# Mutations in a nanobody designed against a bacterial putative pterin-4-alpha-carbinolamine dehydratase

The target was a putative pterin-4-alpha-carbinolamine dehydratase from bacteria.

Target sequence: MHQRLNSTEIDQGLKQLHNWTLDAHNASIHNEWEFDSFKSAMRFFLKIGELAEKLDHHPELLSNFRHIKIRLMTHDAYGLTCKDFELAIEIDQLIKQEFSAHLS

Starting nanobody, numbered sequentially along the chain: QVQLVESGGALVQPGGSLRLSCAASGFTDNRITMRWYRQAPGKEREWVAGMIFGAGLTSYEDSVKGRFTISRDDARNTVYLQMNSLKPEDTAVYYCNVFLLSDYWGQGTQVTVSS

Folding the sequences together gives this model.
Amino acid sequence: MHQRLNSTEIDQGLKQLHNWTLDAHNASIHNEWEFDSFKSAMRFFLKIGELAEKLDHHPELLSNFRHIKIRLMTHDAYGLTCKDFELAIEIDQLIKQEFSAHLS
Amino acid sequence: QVQLVESGGALVQPGGSLRLSCAASGFTDNRITMRWYRQAPGKEREWVAGMIFGAGLTSYEDSVKGRFTISRDDARNTVYLQMNSLKPEDTAVYYCNVFLLSDYWGQGTQVTVSS
């Protein structure tokens, strides 16, 4: 089982990330993106699903047309664990390597 | 190209210790997660421990917590697994893994804990 991270560990994890926001209770992190088309947004959505399955860690994933929001937390730890940051890092890499040209 | 090389596997007695190494090369981004997995005969490969580089965050499977410690050499992309208080049920092939949009695996190193 993955242990809930303390404030120092969360701060260290956030330094590895791009534009992720910590909530007021240090219990989740979130990010959002606007895509240049609905097709690009849906392709990103599907890629996130593949990553979540591969890492066995599943986000709150919301889609509104070209806008995608992601929130990460570990439910049974009541907060953030290494699993959240592992997935966030891979999401940042996915954007960087495959979707940067498709953002508005 | 991406390469992962494990070393340090050996035959040891119950209660003994071993230190495994995993050297990673060919990655262009230092924001990687390195993990140890193990596979016992007739069983599925299972996660043992992981470390997020850069952040220094570590995690462990419950059965090894307090006995195994993952660490890294700050000067290179090398991760260690210090295994103390070894038990016969720790007998397995230990694999190093890096995930960066896809999986990269080493060849594995055999750890045998037996009298």

All structures and effects on binding were computational predictions, not measurements.

## Leu100Tyr

Replacing Leu100 in the binder's CDR3 with tyrosine had a strongly negative predicted effect. The leucine had rested against target Gln93, whereas the variant could not be placed reliably on the target. A rigid aromatic ring may have fitted this site poorly.

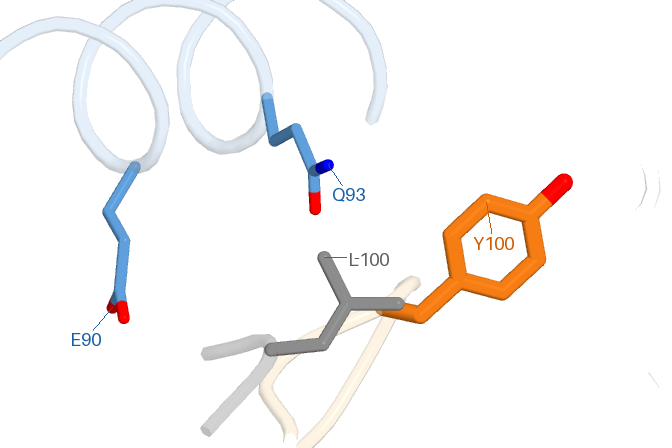
Leu100Tyr, with the old side chain in gray, the new one in orange, and target Glu90 and Gln93 in blue. In every panel, a dashed line is a polar contact in that particular model; the text goes by what most predictions agree on, which may be fewer bonds.

## Arg35Trp

The predicted effect of Arg35Trp, in CDR1, was strongly negative. Arg35 had formed a salt bridge with target Glu86, and no dependable binding mode emerged with tryptophan. The mutation removed a complementary charge and added bulk, either of which could have mattered.

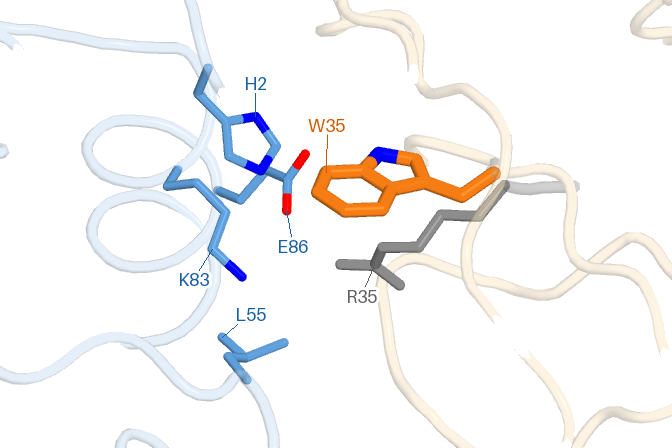
Arg35Trp superimposed on the baseline pose, with target His2, Leu55, Lys83 and Glu86.

## Arg35Tyr

Arg35Tyr also had a large negative predicted effect. A smaller ring still left the arrangement of the complex uncertain. Neither aromatic residue could replace the salt bridge to target Glu86, which suggested that the charge was useful, although poor accommodation of rings remained possible.

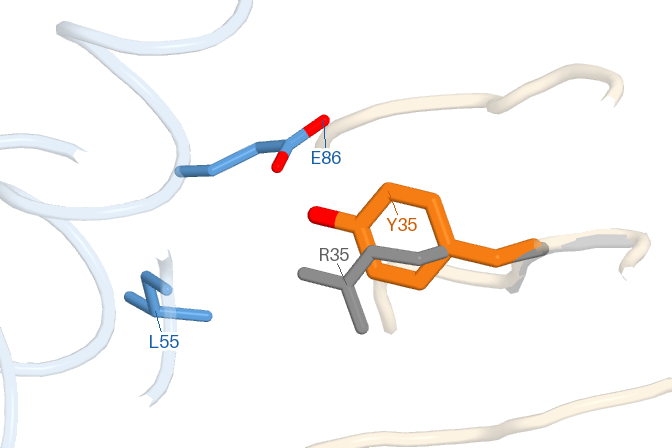
Arg35Tyr superimposed on the baseline pose, with target Leu55 and Glu86.

## Leu57Ile

In CDR2, Leu57Ile was predicted to be essentially neutral, and the starting design remained the baseline. Leucine had lain against target Glu9, while isoleucine also reached Leu5 and Cys82. The site apparently accepted either aliphatic shape, but the wider contact brought no evident benefit.

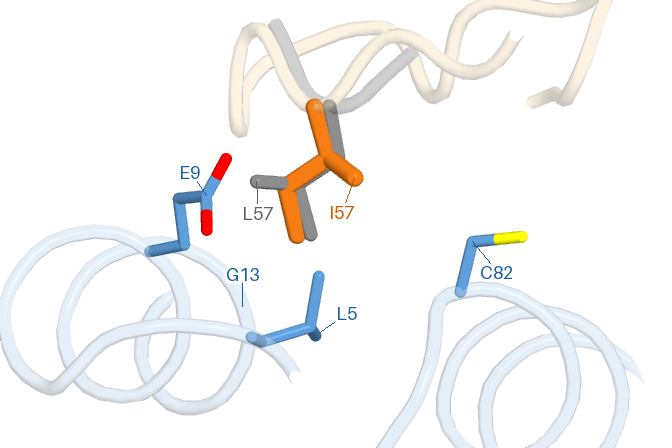
Leu57Ile with target Leu5, Glu9, Gly13 and Cys82.

## Leu101Tyr

For Leu101Tyr, in CDR3, the predicted effect was strongly negative. Leu101 had nestled against target Gln93, Leu94 and Gln97, with its backbone hydrogen-bonded to Glu90. The variant had no convincing bound orientation, perhaps because the larger ring could not sit as closely against this helix.

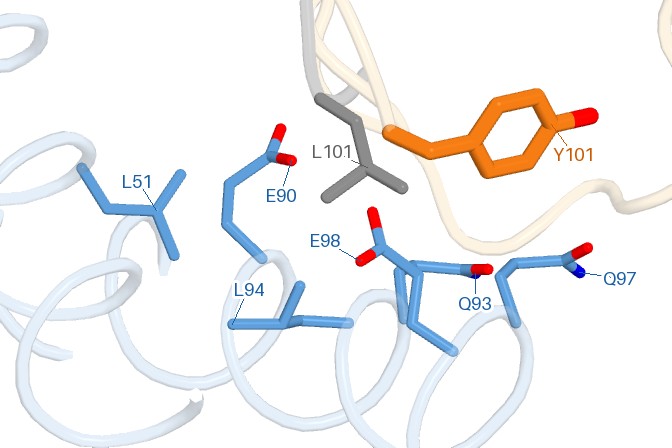
Leu101Tyr with target Leu51, Glu90, Gln93, Leu94, Gln97 and Glu98.

## Ser102Arg

The CDR3 mutation Ser102Arg had a positive predicted effect and entered the baseline. Neither residue contacted the target consistently. Elsewhere, the backbone of binder Arg31 gained a hydrogen bond to target Gln93, and binder Ala55 met target Gln16. The benefit may have been indirect, through loop positioning or attraction to a glutamate-rich surface.

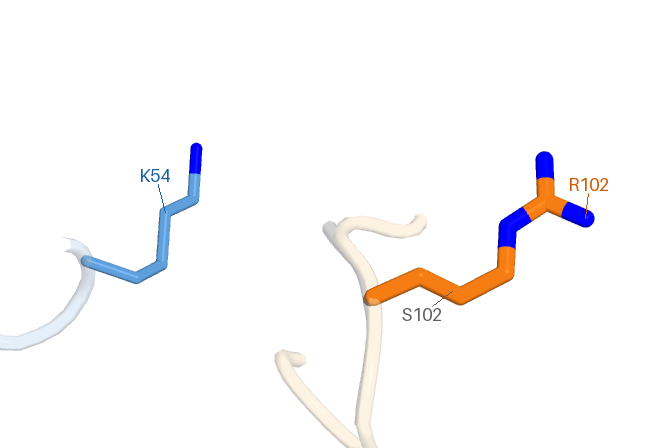
Ser102Arg with target Lys54.

## Leu100Tyr alongside Arg102

Repeated on the baseline containing Arg102, Leu100Tyr had a negative predicted effect. Tyrosine only grazed target Gln93, where leucine had packed, and binder Phe99 lost contact with target Leu51 and Lys54. The ring thus seemed to disturb its neighbour as well as its own site.

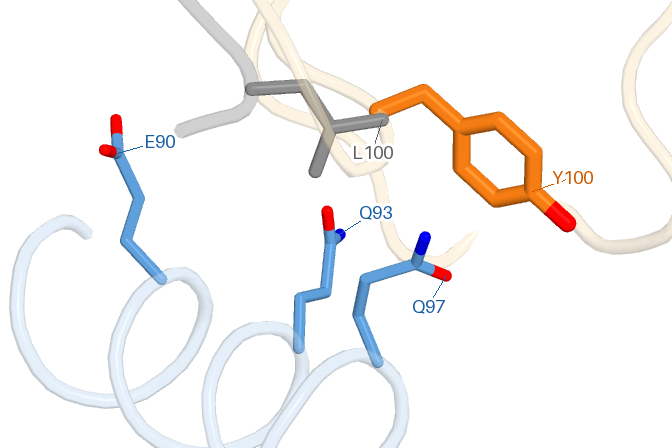
Leu100Tyr with target Glu90, Gln93 and Gln97.

## Leu57His

Leu57His produced a strongly negative predicted effect. Leucine had contacted target Glu9, but the histidine variant could not be positioned with confidence. Given the tolerance of isoleucine, a polar ring was probably a poor substitute for an aliphatic chain near target Leu5 and Cys82.

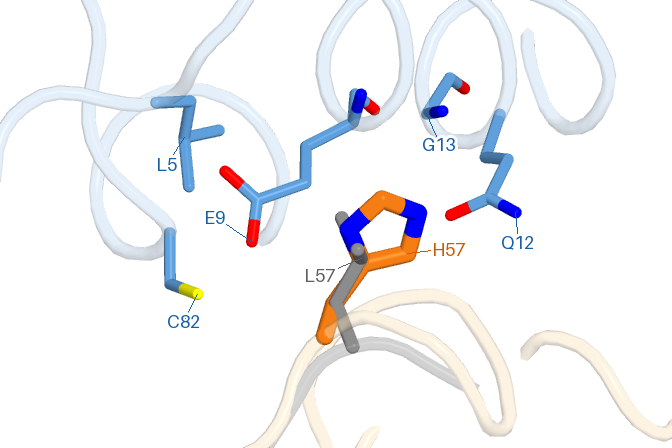
Leu57His superimposed on the baseline pose, with target Leu5, Glu9, Gln12, Gly13 and Cys82.

## Phe99Asp

A large negative effect was predicted for Phe99Asp in CDR3. The phenyl ring had lain across target Leu51, Lys54, Leu55 and Glu90, and no reliable complex was obtained with aspartate. The likely costs were lost hydrophobic packing and a negative charge close to target Glu90.

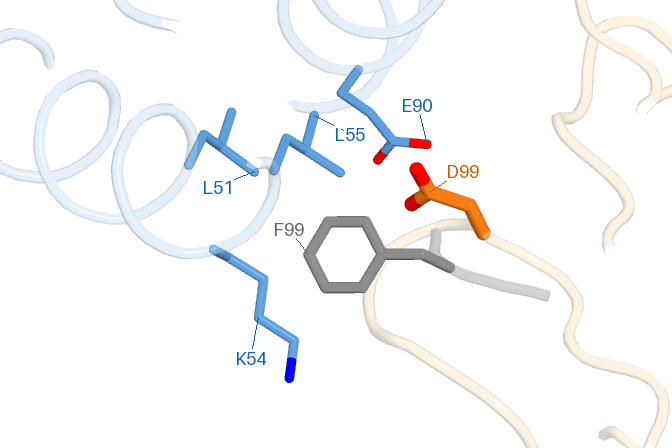
Phe99Asp superimposed on the baseline pose, with target Leu51, Lys54, Leu55 and Glu90.

## Phe99Leu

The predicted effect of Phe99Leu was negative. Leucine retained contact with target Lys54, Leu55 and Glu90 but missed Leu51, and binder Leu100 lost its packing against target Gln93. The milder penalty than with aspartate suggested that hydrophobicity supplied part of what was needed, with the ring's reach also contributing.

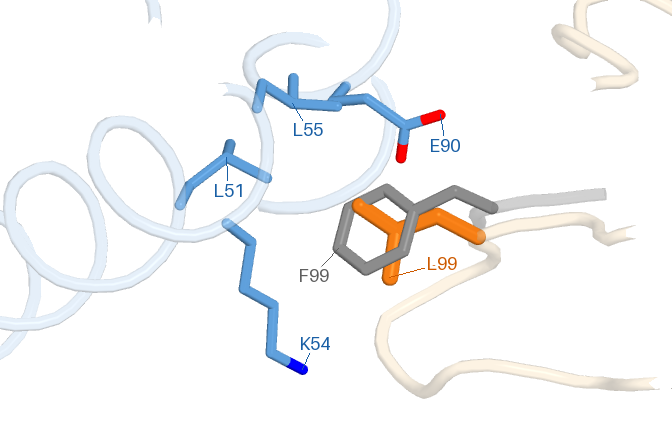
Phe99Leu with target Leu51, Lys54, Leu55 and Glu90.

## Leu101Ser

Leu101Ser had a strongly negative predicted effect. Serine formed a hydrogen bond to target Gln97, but the packing against Gln93, Leu94 and Gln97 disappeared, as did the backbone bond to Glu90. A small polar group apparently could not compensate for the surface that leucine had covered.

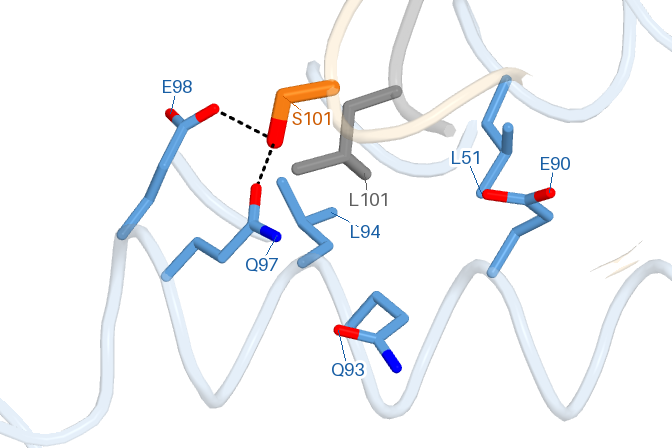
Leu101Ser with target Leu51, Glu90, Gln93, Leu94, Gln97 and Glu98.

## Ile32Tyr

With Ile32Tyr, in CDR1, the predicted effect was positive, and the mutation joined Ser102Arg in the baseline. Isoleucine had made no persistent contact, while tyrosine just brushed target Ile89. So slight a contact did not by itself explain the gain.

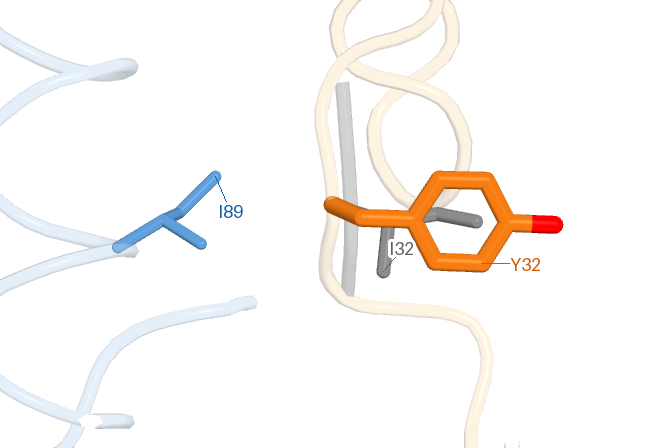
Ile32Tyr with target Ile89.

## Leu101His

The prediction for Leu101His was strongly negative. Histidine lay against target Glu98 and hydrogen-bonded to it, giving up leucine's contacts with Glu90, Gln93, Leu94 and Gln97. As with serine, a new polar interaction seemed a poor exchange for the original packing and backbone bond.

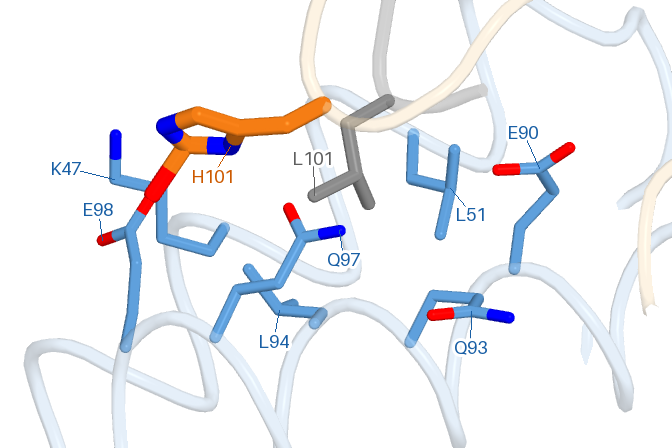
Leu101His with target Lys47, Leu51, Glu90, Gln93, Leu94, Gln97 and Glu98.

## Leu100Arg

Leu100Arg left predicted binding about unchanged and was not retained. Arginine packed against target Gln93 as leucine had, possibly because its flexible chain adapted better than tyrosine's ring. Binder Arg31 traded its backbone bond to target Gln93 for a hydrogen bond to the backbone of target Gln16, and binder Ile52 lost contact with target Glu86.

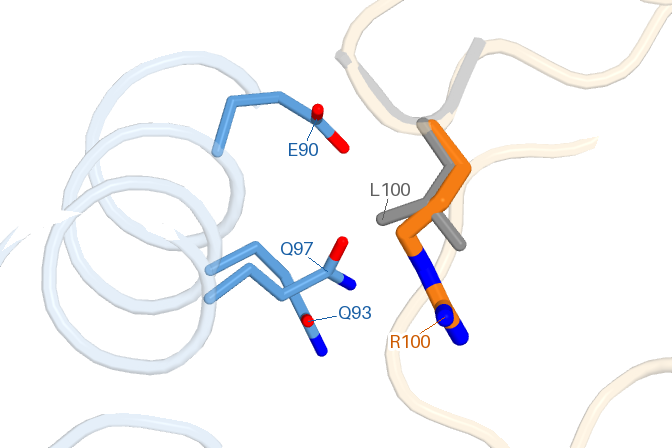
Leu100Arg with target Glu90, Gln93 and Gln97.

## Gly54Ala

Gly54Ala, in CDR2, gave a positive predicted effect and was carried forward. Glycine's backbone hydrogen bond to target Gln16 gave way to packing against the same residue. Binder Leu101 also gained contact with target Leu51 and a backbone hydrogen bond to target Lys54. The methyl group may have stiffened the loop and adjusted how the nanobody sat.

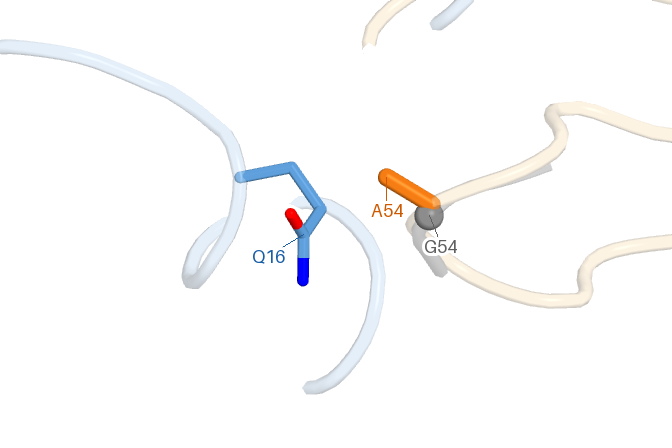
Gly54Ala with target Gln16.

## Leu57Lys

Leu57Lys carried a large negative predicted effect. Although leucine had touched the acidic target residue Glu9, placing a positive charge here yielded no well-defined complex. Together with the isoleucine and histidine variants, this implied that nonpolar fit mattered more than a possible salt bridge.

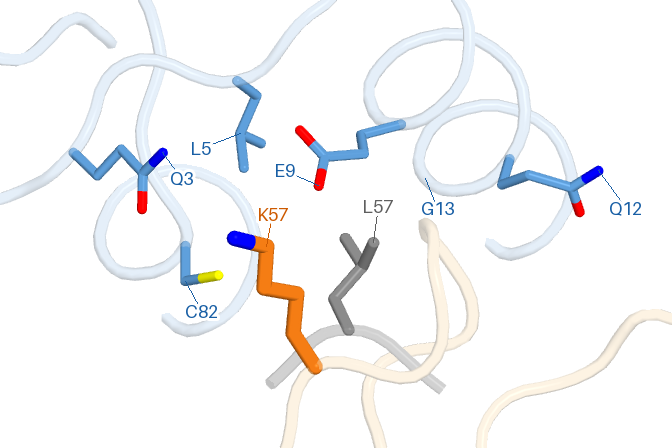
Leu57Lys superimposed on the baseline pose, with target Gln3, Leu5, Glu9, Gln12, Gly13 and Cys82.

## Thr33Met

The predicted effect of Thr33Met, in CDR1, was strongly negative. Both residues rested on target Glu86, but binder Arg31 lost its backbone bond to target Gln93, and binder Ile52 and Leu101 parted from target Glu86 and Leu51, respectively. Binder Ala55 gained contact with target Gln16, and binder Asp103 formed a salt bridge with target Lys54. The longer side chain may have shifted the interface at a cost these gains could not offset.

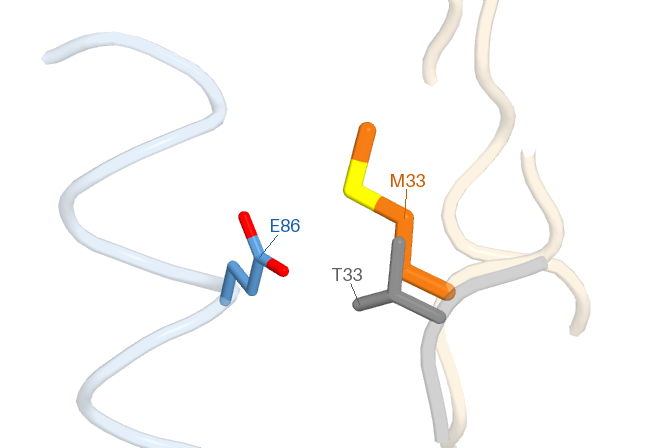
Thr33Met with target Glu86.

## Ile32Tyr, Gly54Ala and Ser102Arg combined

The best design combined Ile32Tyr, Gly54Ala and Ser102Arg. Its interface was modelled with confidence, and the predicted effect relative to the start was strongly positive.

Final sequence: QVQLVESGGALVQPGGSLRLSCAASGFTDNRYTMRWYRQAPGKEREWVAGMIFAAGLTSYEDSVKGRFTISRDDARNTVYLQMNSLKPEDTAVYYCNVFLLRDYWGQGTQVTVSS

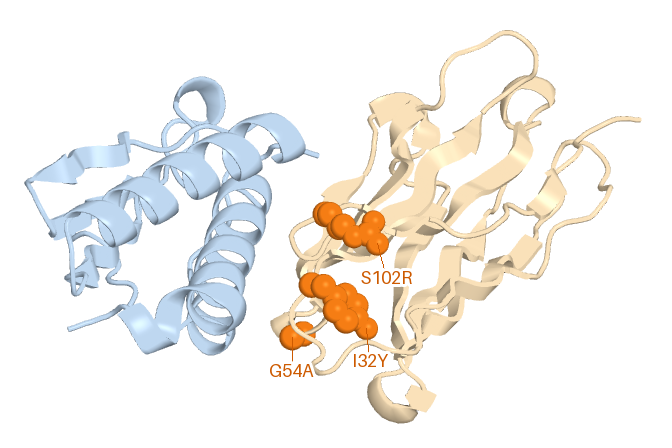
The final complex, with the target in pale blue, the binder in pale orange and the mutated side chains as orange spheres.

The predictions favored a hydrophobic CDR3 against the target's helices. Binder position 99 did best with phenylalanine, spanning target Leu51, Lys54, Leu55 and Glu90. Position 101 did best with leucine, which covered target Leu51, Gln93, Leu94 and Gln97 while its backbone bonded to Lys54 and Glu90. Position 100 accepted leucine or arginine against target Gln93.

In the other binder loops, the predictions favored a branched aliphatic residue at 57, alanine at 54 and the compact threonine at 33. Tyr32 and Arg102 helped despite little or no direct contact. Arg35 was preferred to aromatic residues in the starting design, although its salt bridge was not among the final contacts. Binder Asp29 and Arg31 supplied polar contacts around target Gln93, and binder Ile52 covered target Cys82, Phe85 and Glu86, but these positions were not varied.

The substitutions to avoid, according to the predictions, were tyrosine at 100 or 101, serine or histidine at 101, aspartate or leucine at 99, histidine or lysine at 57, tryptophan or tyrosine at 35, and methionine at 33. Overall, they favored preserving the existing hydrophobic packing and making changes at positions that had little side-chain contact with the target.